Student: The target is a putative carboxyvinyl-carboxyphosphonate phosphorylmutase from Streptococcus: MGVNIEDGCSDGSLSSLDLQIEKIQALVALKEETGIPFVINARTCAFWYDVAGEEENLSIAIERGRAFAQAGADCVFVPGAMSLATAKTLIQEIPCPLNLILTPQTQDIQTLNQAGLARLSLGSGPVRATYQGVIELAQKIQQEQDFTALLQTPLTYAKANEYFKE

The starting binder is a nanobody: QVQLVESGGGLVQAGGSLRLSCAASGYTGIIGIYGWFRQAPGKEREGVAAMEIGLGVLLYADSVKGRFTISRDKGKNTVYLQMDSLKPEDTATYYCAAEGFFPRDGEYQHWGQGTQVTVSS

This is the structural model for those sequences.
């Protein structure tokens, strides 16, 4: 069970660091009051919005990640495109379990794991990959009247129903 | 409102290179994706390349893979299309676009005026 809290604004800016610290501290207090052991995942959008270019984004993410950790976040999430070298620096400089997102530049799971990454999120990737498959199927049916994927799917009717038992 | 201005087009010999630029200004939010499109005379406009900002995903049409490279300079708020190993078939008006889905030209919300690229034999 976890809660994401992020600093991104609709205008592409980041909310103030003080505000984000206050939100994290409020969640820590709520966890203590309720006794519910939810995970506080504190996200910064410095790379997601590419607010200042990679070098400055790195400085921003380190500053915010350290502050989030000190405020009581259970992990820090820094999604967005970055070089592998930048990802390694974030892992080293933020004193908290670090989460990144799968990108073309950060897909070497073995290297990231050896550097100490705590989690690599897939985001909406699996949903989008599945929808793309449905789109391709629809196109084959519409354009070629090709029903092969429907008739030769290894996931049988009986096997699929097993996922819904109990 | 978003304004996109292309530059860098021109006449080049087959096998040559050009770099197109797209300067973006006037936006009031986050531009999440840039695209390059082209239209040859008598043909429909087609997607060439795209860059998704958040995930850093780069997309290319099969006809240009390995020859064209999309890139960005955040400091200049400019997107580039580096075109190498140019062929006469690459002759077209090239357009920059923002906020849509590659390769669908009908889905993009903002377009530049275009820049002409002519590749001679």
């Amino acid at each position: 069970m976890g809660v994401n809290i992020e600093d991104g604004c609709s205008d592409g800016s980041l909310s103030s660091l003080d505000l984000q610290i206050e939100k994290i501290q409020a969640l820590v207090a709520l966890k203590e009051e309720t006794g519910i052991p939810f995970v506080i995942n504190a996200r910064t959008c410095a790379f997601w919005y590419d607010v200042a270019g990679e070098e400055e984004n790195l400085s921003i993410a380190i500053e915010r990640g350290r502050a989030f950790a000190q405020a009581g976040a259970d992990c820090v999430f820094v999604p967005g495109a970055m070089s592998l070298a930048t990802a390694k620096t974030l892992i080293q400089e933020i004193p908290c379990p670090l989460n990144l997102i799968l990108t073309p530049q950060t897909q070497d799971i073995q290297t990231l794991n050896q550097a100490g990454l705590a989690r690599l999120s897939l985001g909406s990737g699996p949903v989008r990959a599945t929808y793309q498959g449905v789109i391709e199927l629809a196109q084959k049916i519409q354009q070629e009247q090709d029903f092969t994927a429907l008739l030769q799917t290894p996931l049988t009717y009986a096997k699929a129903n097993e996922y819904f038992k109990e | 409102q978003v304004q996109l201005v292309e530059s860098g087009g021109g006449l080049v010999q087959a096998g040559g290179s050009l770099r197109l630029s797209c300067a973006a200004s006037g936006y009031t939010g986050i531009i999440g994706i840039y695209g390059w499109f082209r239209q040859a005379p008598g043909k429909e406009r087609e997607g060439v390349a795209a860059m998704e900002i958040g995930l850093g995903v780069l997309l290319y049409a099969d006809s240009v893979k390995g020859r064209f490279t999309i890139s960005r300079d955040k400091g200049k708020n400019t997107v580039y299309l580096q075109m190498d190993s140019l062929k006469p078939e690459d002759t077209a008006t090239y357009y920059c676009a923002a906020e849509g889905f590659f390769p669908r030209d009908g889905e993009y919300q903002h377009w530049g005026q275009g820049t002409q690229v002519t590749v001679s034999s």

Where does it sit?

Tutor: On a site made mostly of loops. Numbering each chain sequentially, binder Ile30 in CDR1 rests against target Gly12 and Tyr49, CDR2 meets target Trp48, Ala81, Ile101 and Pro104, and framework Arg72 forms a salt bridge with target Asp50. All structures and binding effects here come from computation, not experiment. Each mutant is compared with the best design so far, the reference.

Student: What happens with asparagine in place of binder Gly56 and isoleucine in place of Val57?

Tutor: The mutant is predicted to bind far worse. In the reference's CDR2, Gly56 grazes target Ala81 and Pro104, and Val57 leans on that proline. The mutant has no reliable placement, perhaps from crowding, though neither mutation can be blamed alone.

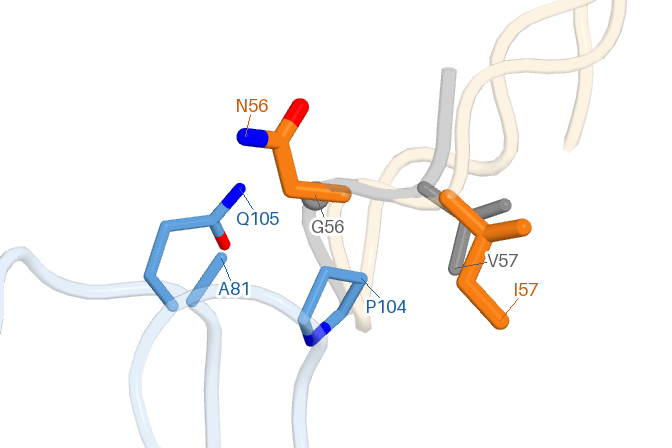
Asparagine and isoleucine in place of Gly56 and Val57, with old side chains gray, new ones orange, and target Ala81, Pro104 and Gln105 blue. These views use one predicted model apiece and draw its polar contacts as dashes; a bond that most other predictions lack is treated as absent in the text.

Student: And tryptophan in place of Ile30?

Tutor: It outperforms in silico and becomes the reference. Trp30 keeps the contacts with target Gly12 and Tyr49, reaches Trp48, and adds a backbone hydrogen bond with Ser10. Its broad ring plausibly suits this aromatic patch.

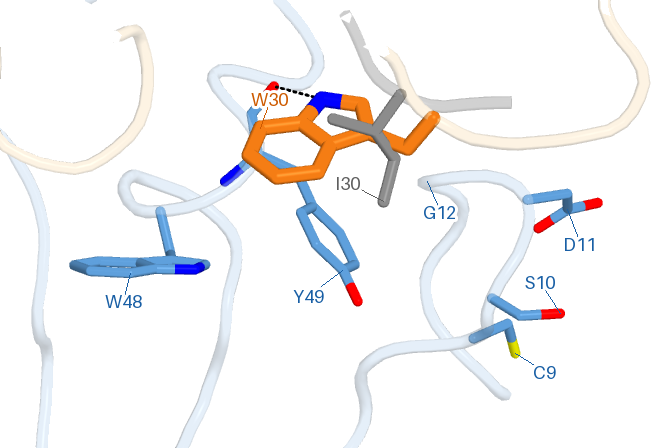
Tryptophan in place of Ile30, near target Ser10, Gly12, Trp48 and Tyr49.

Student: What about isoleucine in place of Glu99, in CDR3?

Tutor: The predicted effect is strongly negative. Glu99 has no consistent target contact, so the contacts don't explain why the mutant fails to dock convincingly.

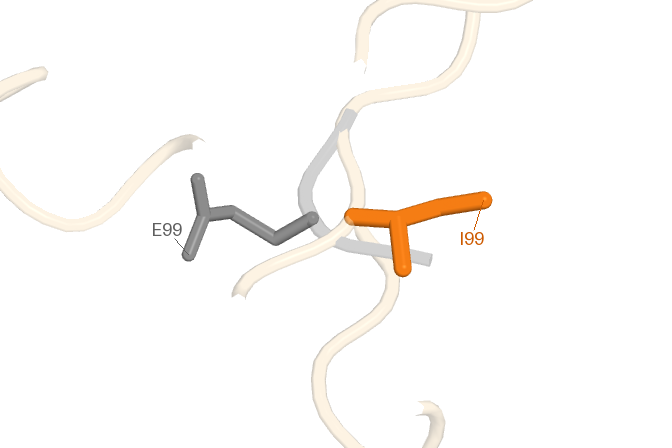
Isoleucine in place of Glu99, overlaid on the reference pose, with no target residue nearby.

Student: Threonine in place of Val57?

Tutor: The predicted effect is about neutral, so valine stays. The similarly sized but more polar threonine only brushes target Pro104, suggesting that valine's closer packing there matters little.

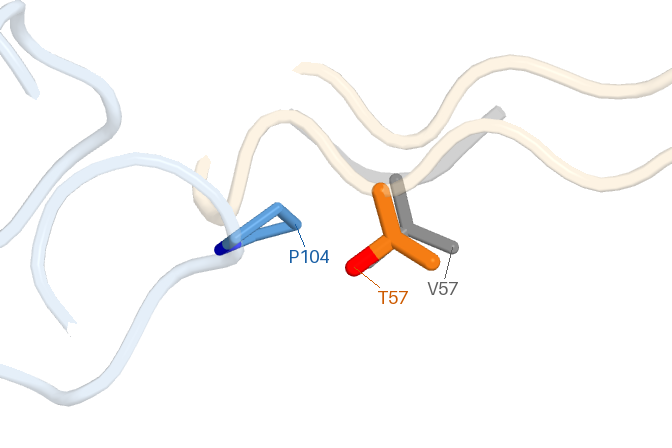
Threonine in place of Val57, beside target Pro104.

Student: Lysine in place of CDR1's Gly29, with phenylalanine in place of CDR2's Gly54?

Tutor: This pair underperforms badly in silico. Gly29 skims target Ser10 and Asp11, while Gly54 shares a backbone hydrogen bond with target Ala81. No dependable pose remains, possibly because that close approach leaves no room for a ring.

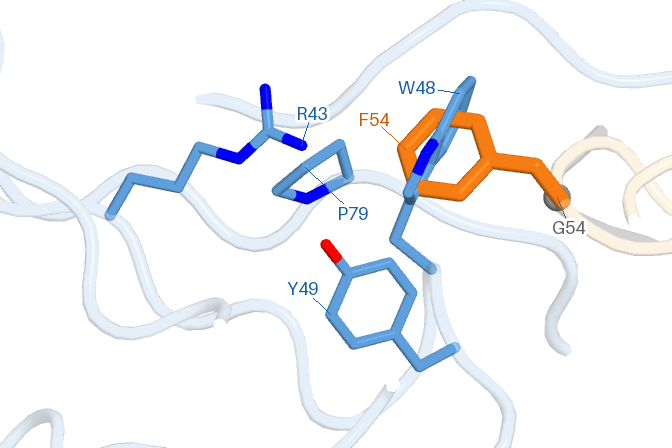
Phenylalanine in place of Gly54, overlaid on the reference pose near target Arg43, Trp48, Tyr49 and Pro79.

Student: Threonine in place of CDR1's Ile33, with isoleucine in place of Glu99?

Tutor: This mutant is predicted to bind far better and becomes the reference. Neither position steadily touches the target, before or after, but other contacts shift. Binder Tyr27 and Lys74 gain hydrogen bonds to the backbones of target Asp11 and Asp50, respectively. Binder Trp30 leaves target Gly12, Trp48 and Tyr49 to lie against Asp11. The pair may reshape the binder's loops. Since Ile99 alone is unfavorable, Thr33 seems to matter, by itself or in partnership.

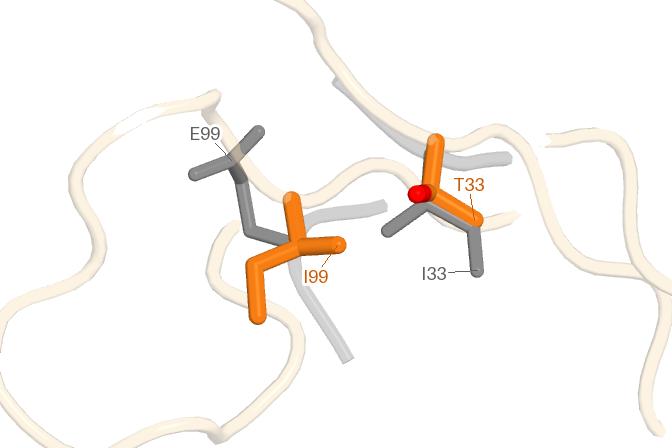
Threonine and isoleucine in place of Ile33 and Glu99, with no target residue nearby.

Student: How does lysine in place of Leu55 fare?

Tutor: It is predicted to bind much worse. This CDR2 leucine nestles against target Trp48 and Ile101, and with lysine no clear binding mode emerges. A charge probably suits that hydrophobic surface poorly.

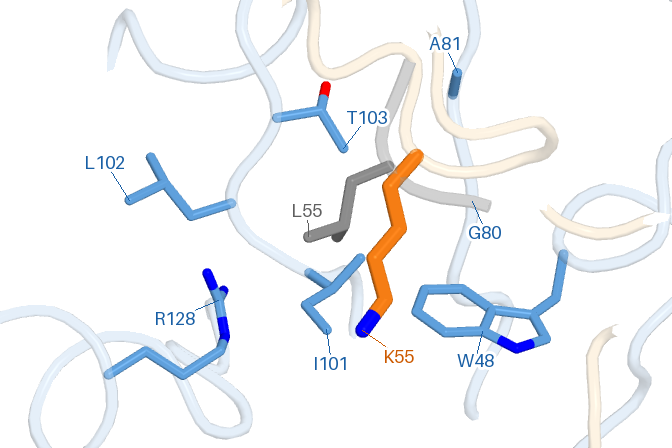
Lysine in place of Leu55, overlaid on the reference pose near target Trp48, Ile101 and Arg128.

Student: Leucine in place of Gly56?

Tutor: The predicted effect is negative. Leucine presses against target Ala81, which glycine only grazes, so the contacts alone don't explain it. The loop may need glycine's flexibility.

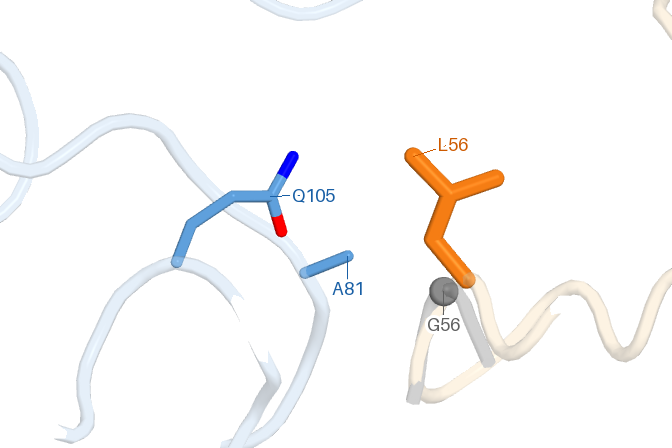
Leucine in place of Gly56, beside target Ala81 and Gln105.

Student: Arginine in place of Trp30, plus asparagine in place of Leu55?

Tutor: That underperforms in silico. Arg30 still lies against target Asp11 but lacks Trp30's backbone hydrogen bond to it. The polar Asn55 keeps target Trp48 but loses Ile101. Either loss could be responsible.

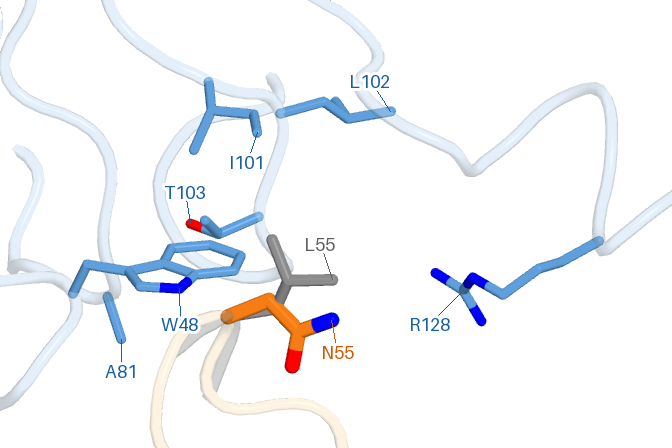
Asparagine in place of Leu55, near target Trp48, Ile101 and Thr103.

Student: Histidine in place of Gly29, with lysine in place of Gly54?

Tutor: Predicted binding is far worse. In this reference, Gly29 skims target Asp11 and Gly12, and Gly54 still bonds to Ala81. The mutant cannot be placed reliably, and either new side chain might interfere.

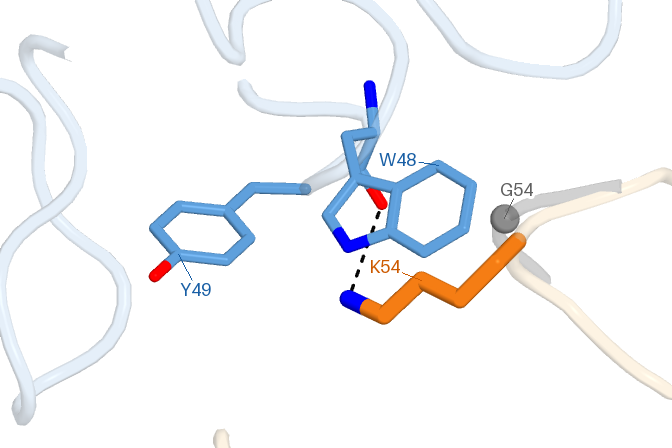
Lysine in place of Gly54, near target Trp48 and Tyr49.

Student: What about arginine in place of Gly29 and glutamine in place of Gly54?

Tutor: The predicted effect is again strongly negative, with no trustworthy pose. Different chemistries fare alike, which suggests a problem of space or backbone shape at one or both glycines.

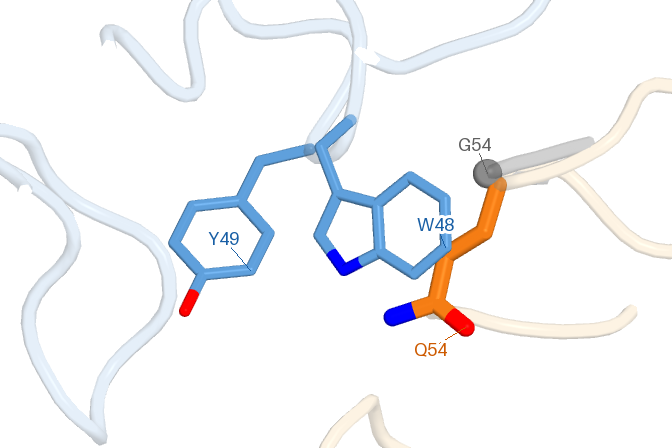
Glutamine in place of Gly54, near target Trp48 and Tyr49.

Student: Isoleucine in place of Leu55?

Tutor: It is predicted to bind worse. Isoleucine keeps target Trp48 but trades Ile101 for Thr103. Both side chains are hydrophobic, so shape seems to count: leucine branches farther from the backbone and may reach Ile101 more easily.

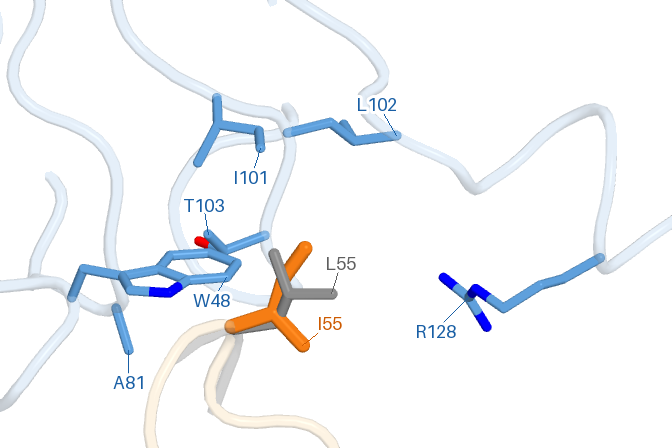
Isoleucine in place of Leu55, near target Trp48, Ile101 and Thr103.

Student: Glycine in place of Trp30, with serine in place of CDR3's Pro103?

Tutor: It performs about the same in silico, and the reference stays. Gly30 only brushes target Asp11 and Gly12, giving up tryptophan's packing and backbone bond, while binder position 103 has no stable contact either way. Trp30 may be dispensable in this arrangement, unless serine compensates.

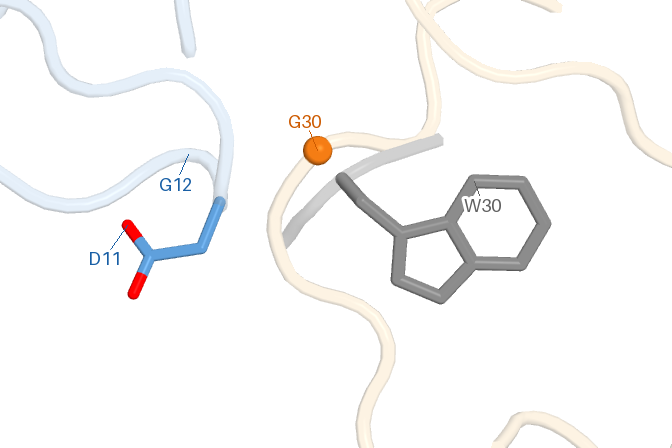
Glycine in place of Trp30, beside target Asp11 and Gly12.

Student: Valine in place of Gly54?

Tutor: The mutant is predicted to bind far worse, and it finds no convincing pose. This isolates position 54: even a modest side chain apparently disrupts the close backbone approach to target Ala81. That could also account for the double mutants there.

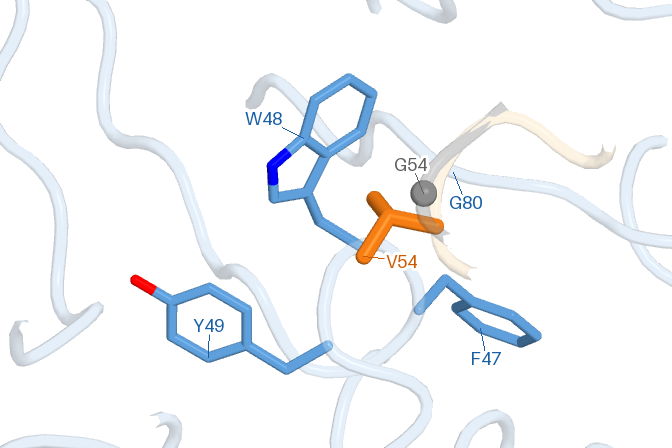
Valine in place of Gly54, overlaid on the reference pose near target Phe47, Trp48, Tyr49 and Gly80.

Student: Glutamate in place of Ile99, with alanine in place of Pro103?

Tutor: It underperforms heavily in silico. Neither position steadily contacts the target, yet binder Tyr27 and Lys74 lose their hydrogen bonds, and Trp30 returns from target Asp11 to Ser10, Gly12 and Tyr49. This reversal suggests that Ile99 works with Thr33, although Ala103 may contribute.

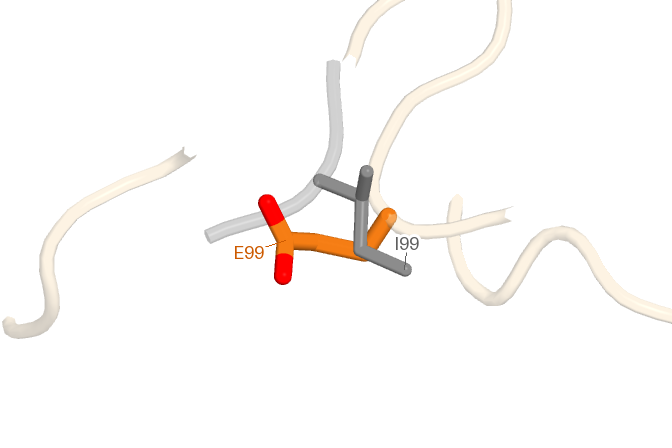
Glutamate in place of Ile99, with no target residue nearby.

Student: Leucine in place of Gly29, with tyrosine in place of Leu55?

Tutor: The predicted effect is large and negative. Tyr55 keeps target Trp48 and Ile101 and adds hydrogen bonding to Ser124. However, Leu29 loses glycine's light touch on target Asp11 and Gly12, and binder Tyr27 loses its bond to Asp11. A disturbed CDR1 may outweigh the gain, but neither mutation is isolated.

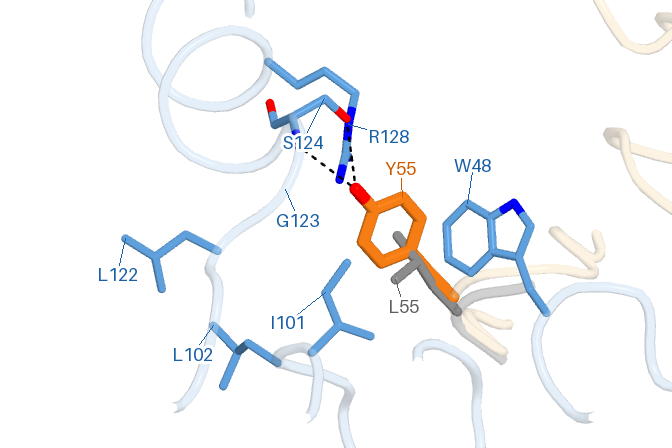
Tyrosine in place of Leu55, near target Trp48, Ile101 and Ser124.

Student: Which design is best overall?

Tutor: The one carrying Trp30, Thr33 and Ile99: QVQLVESGGGLVQAGGSLRLSCAASGYTGWIGTYGWFRQAPGKEREGVAAMEIGLGVLLYADSVKGRFTISRDKGKNTVYLQMDSLKPEDTATYYCAAIGFFPRDGEYQHWGQGTQVTVSS

It is predicted to bind far better than the start, with moderate confidence in the modelled interface.

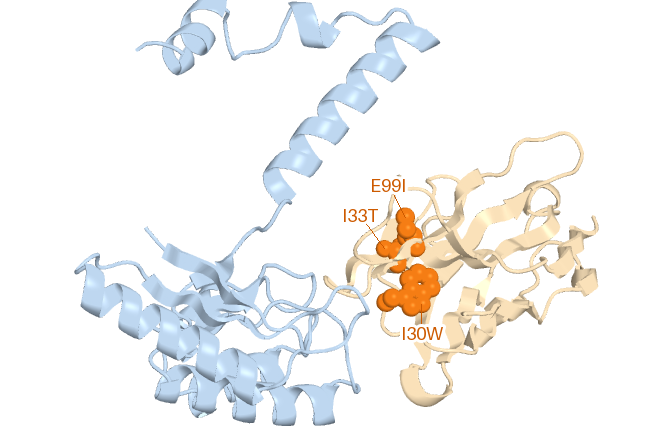
The final complex, with the target pale blue, the binder pale orange and the mutated side chains as orange spheres.

Student: So what does this target want from a binder?

Tutor: The predictions favor glycine at binder position 54, bonded to target Ala81's backbone, and leucine at 55, against target Trp48 and Ile101. They also favor Thr33 and Ile99 together, which seem to help indirectly as Tyr27 and Trp30 bond to target Asp11's backbone and Lys74 to Asp50's. Binder Arg72 supplies a positive charge for Asp50, while Phe101 covers target Trp48 and Tyr49 and Phe102 meets target Ser10, though no mutant tests these three.

Binder positions 30 and 57 appear more tolerant. The predictions disfavor side chains at 54, bulk at 56, and lysine or isoleucine at 55. Asparagine at 55 and replacements for Gly29 are also suspect, but only on the evidence of paired mutations.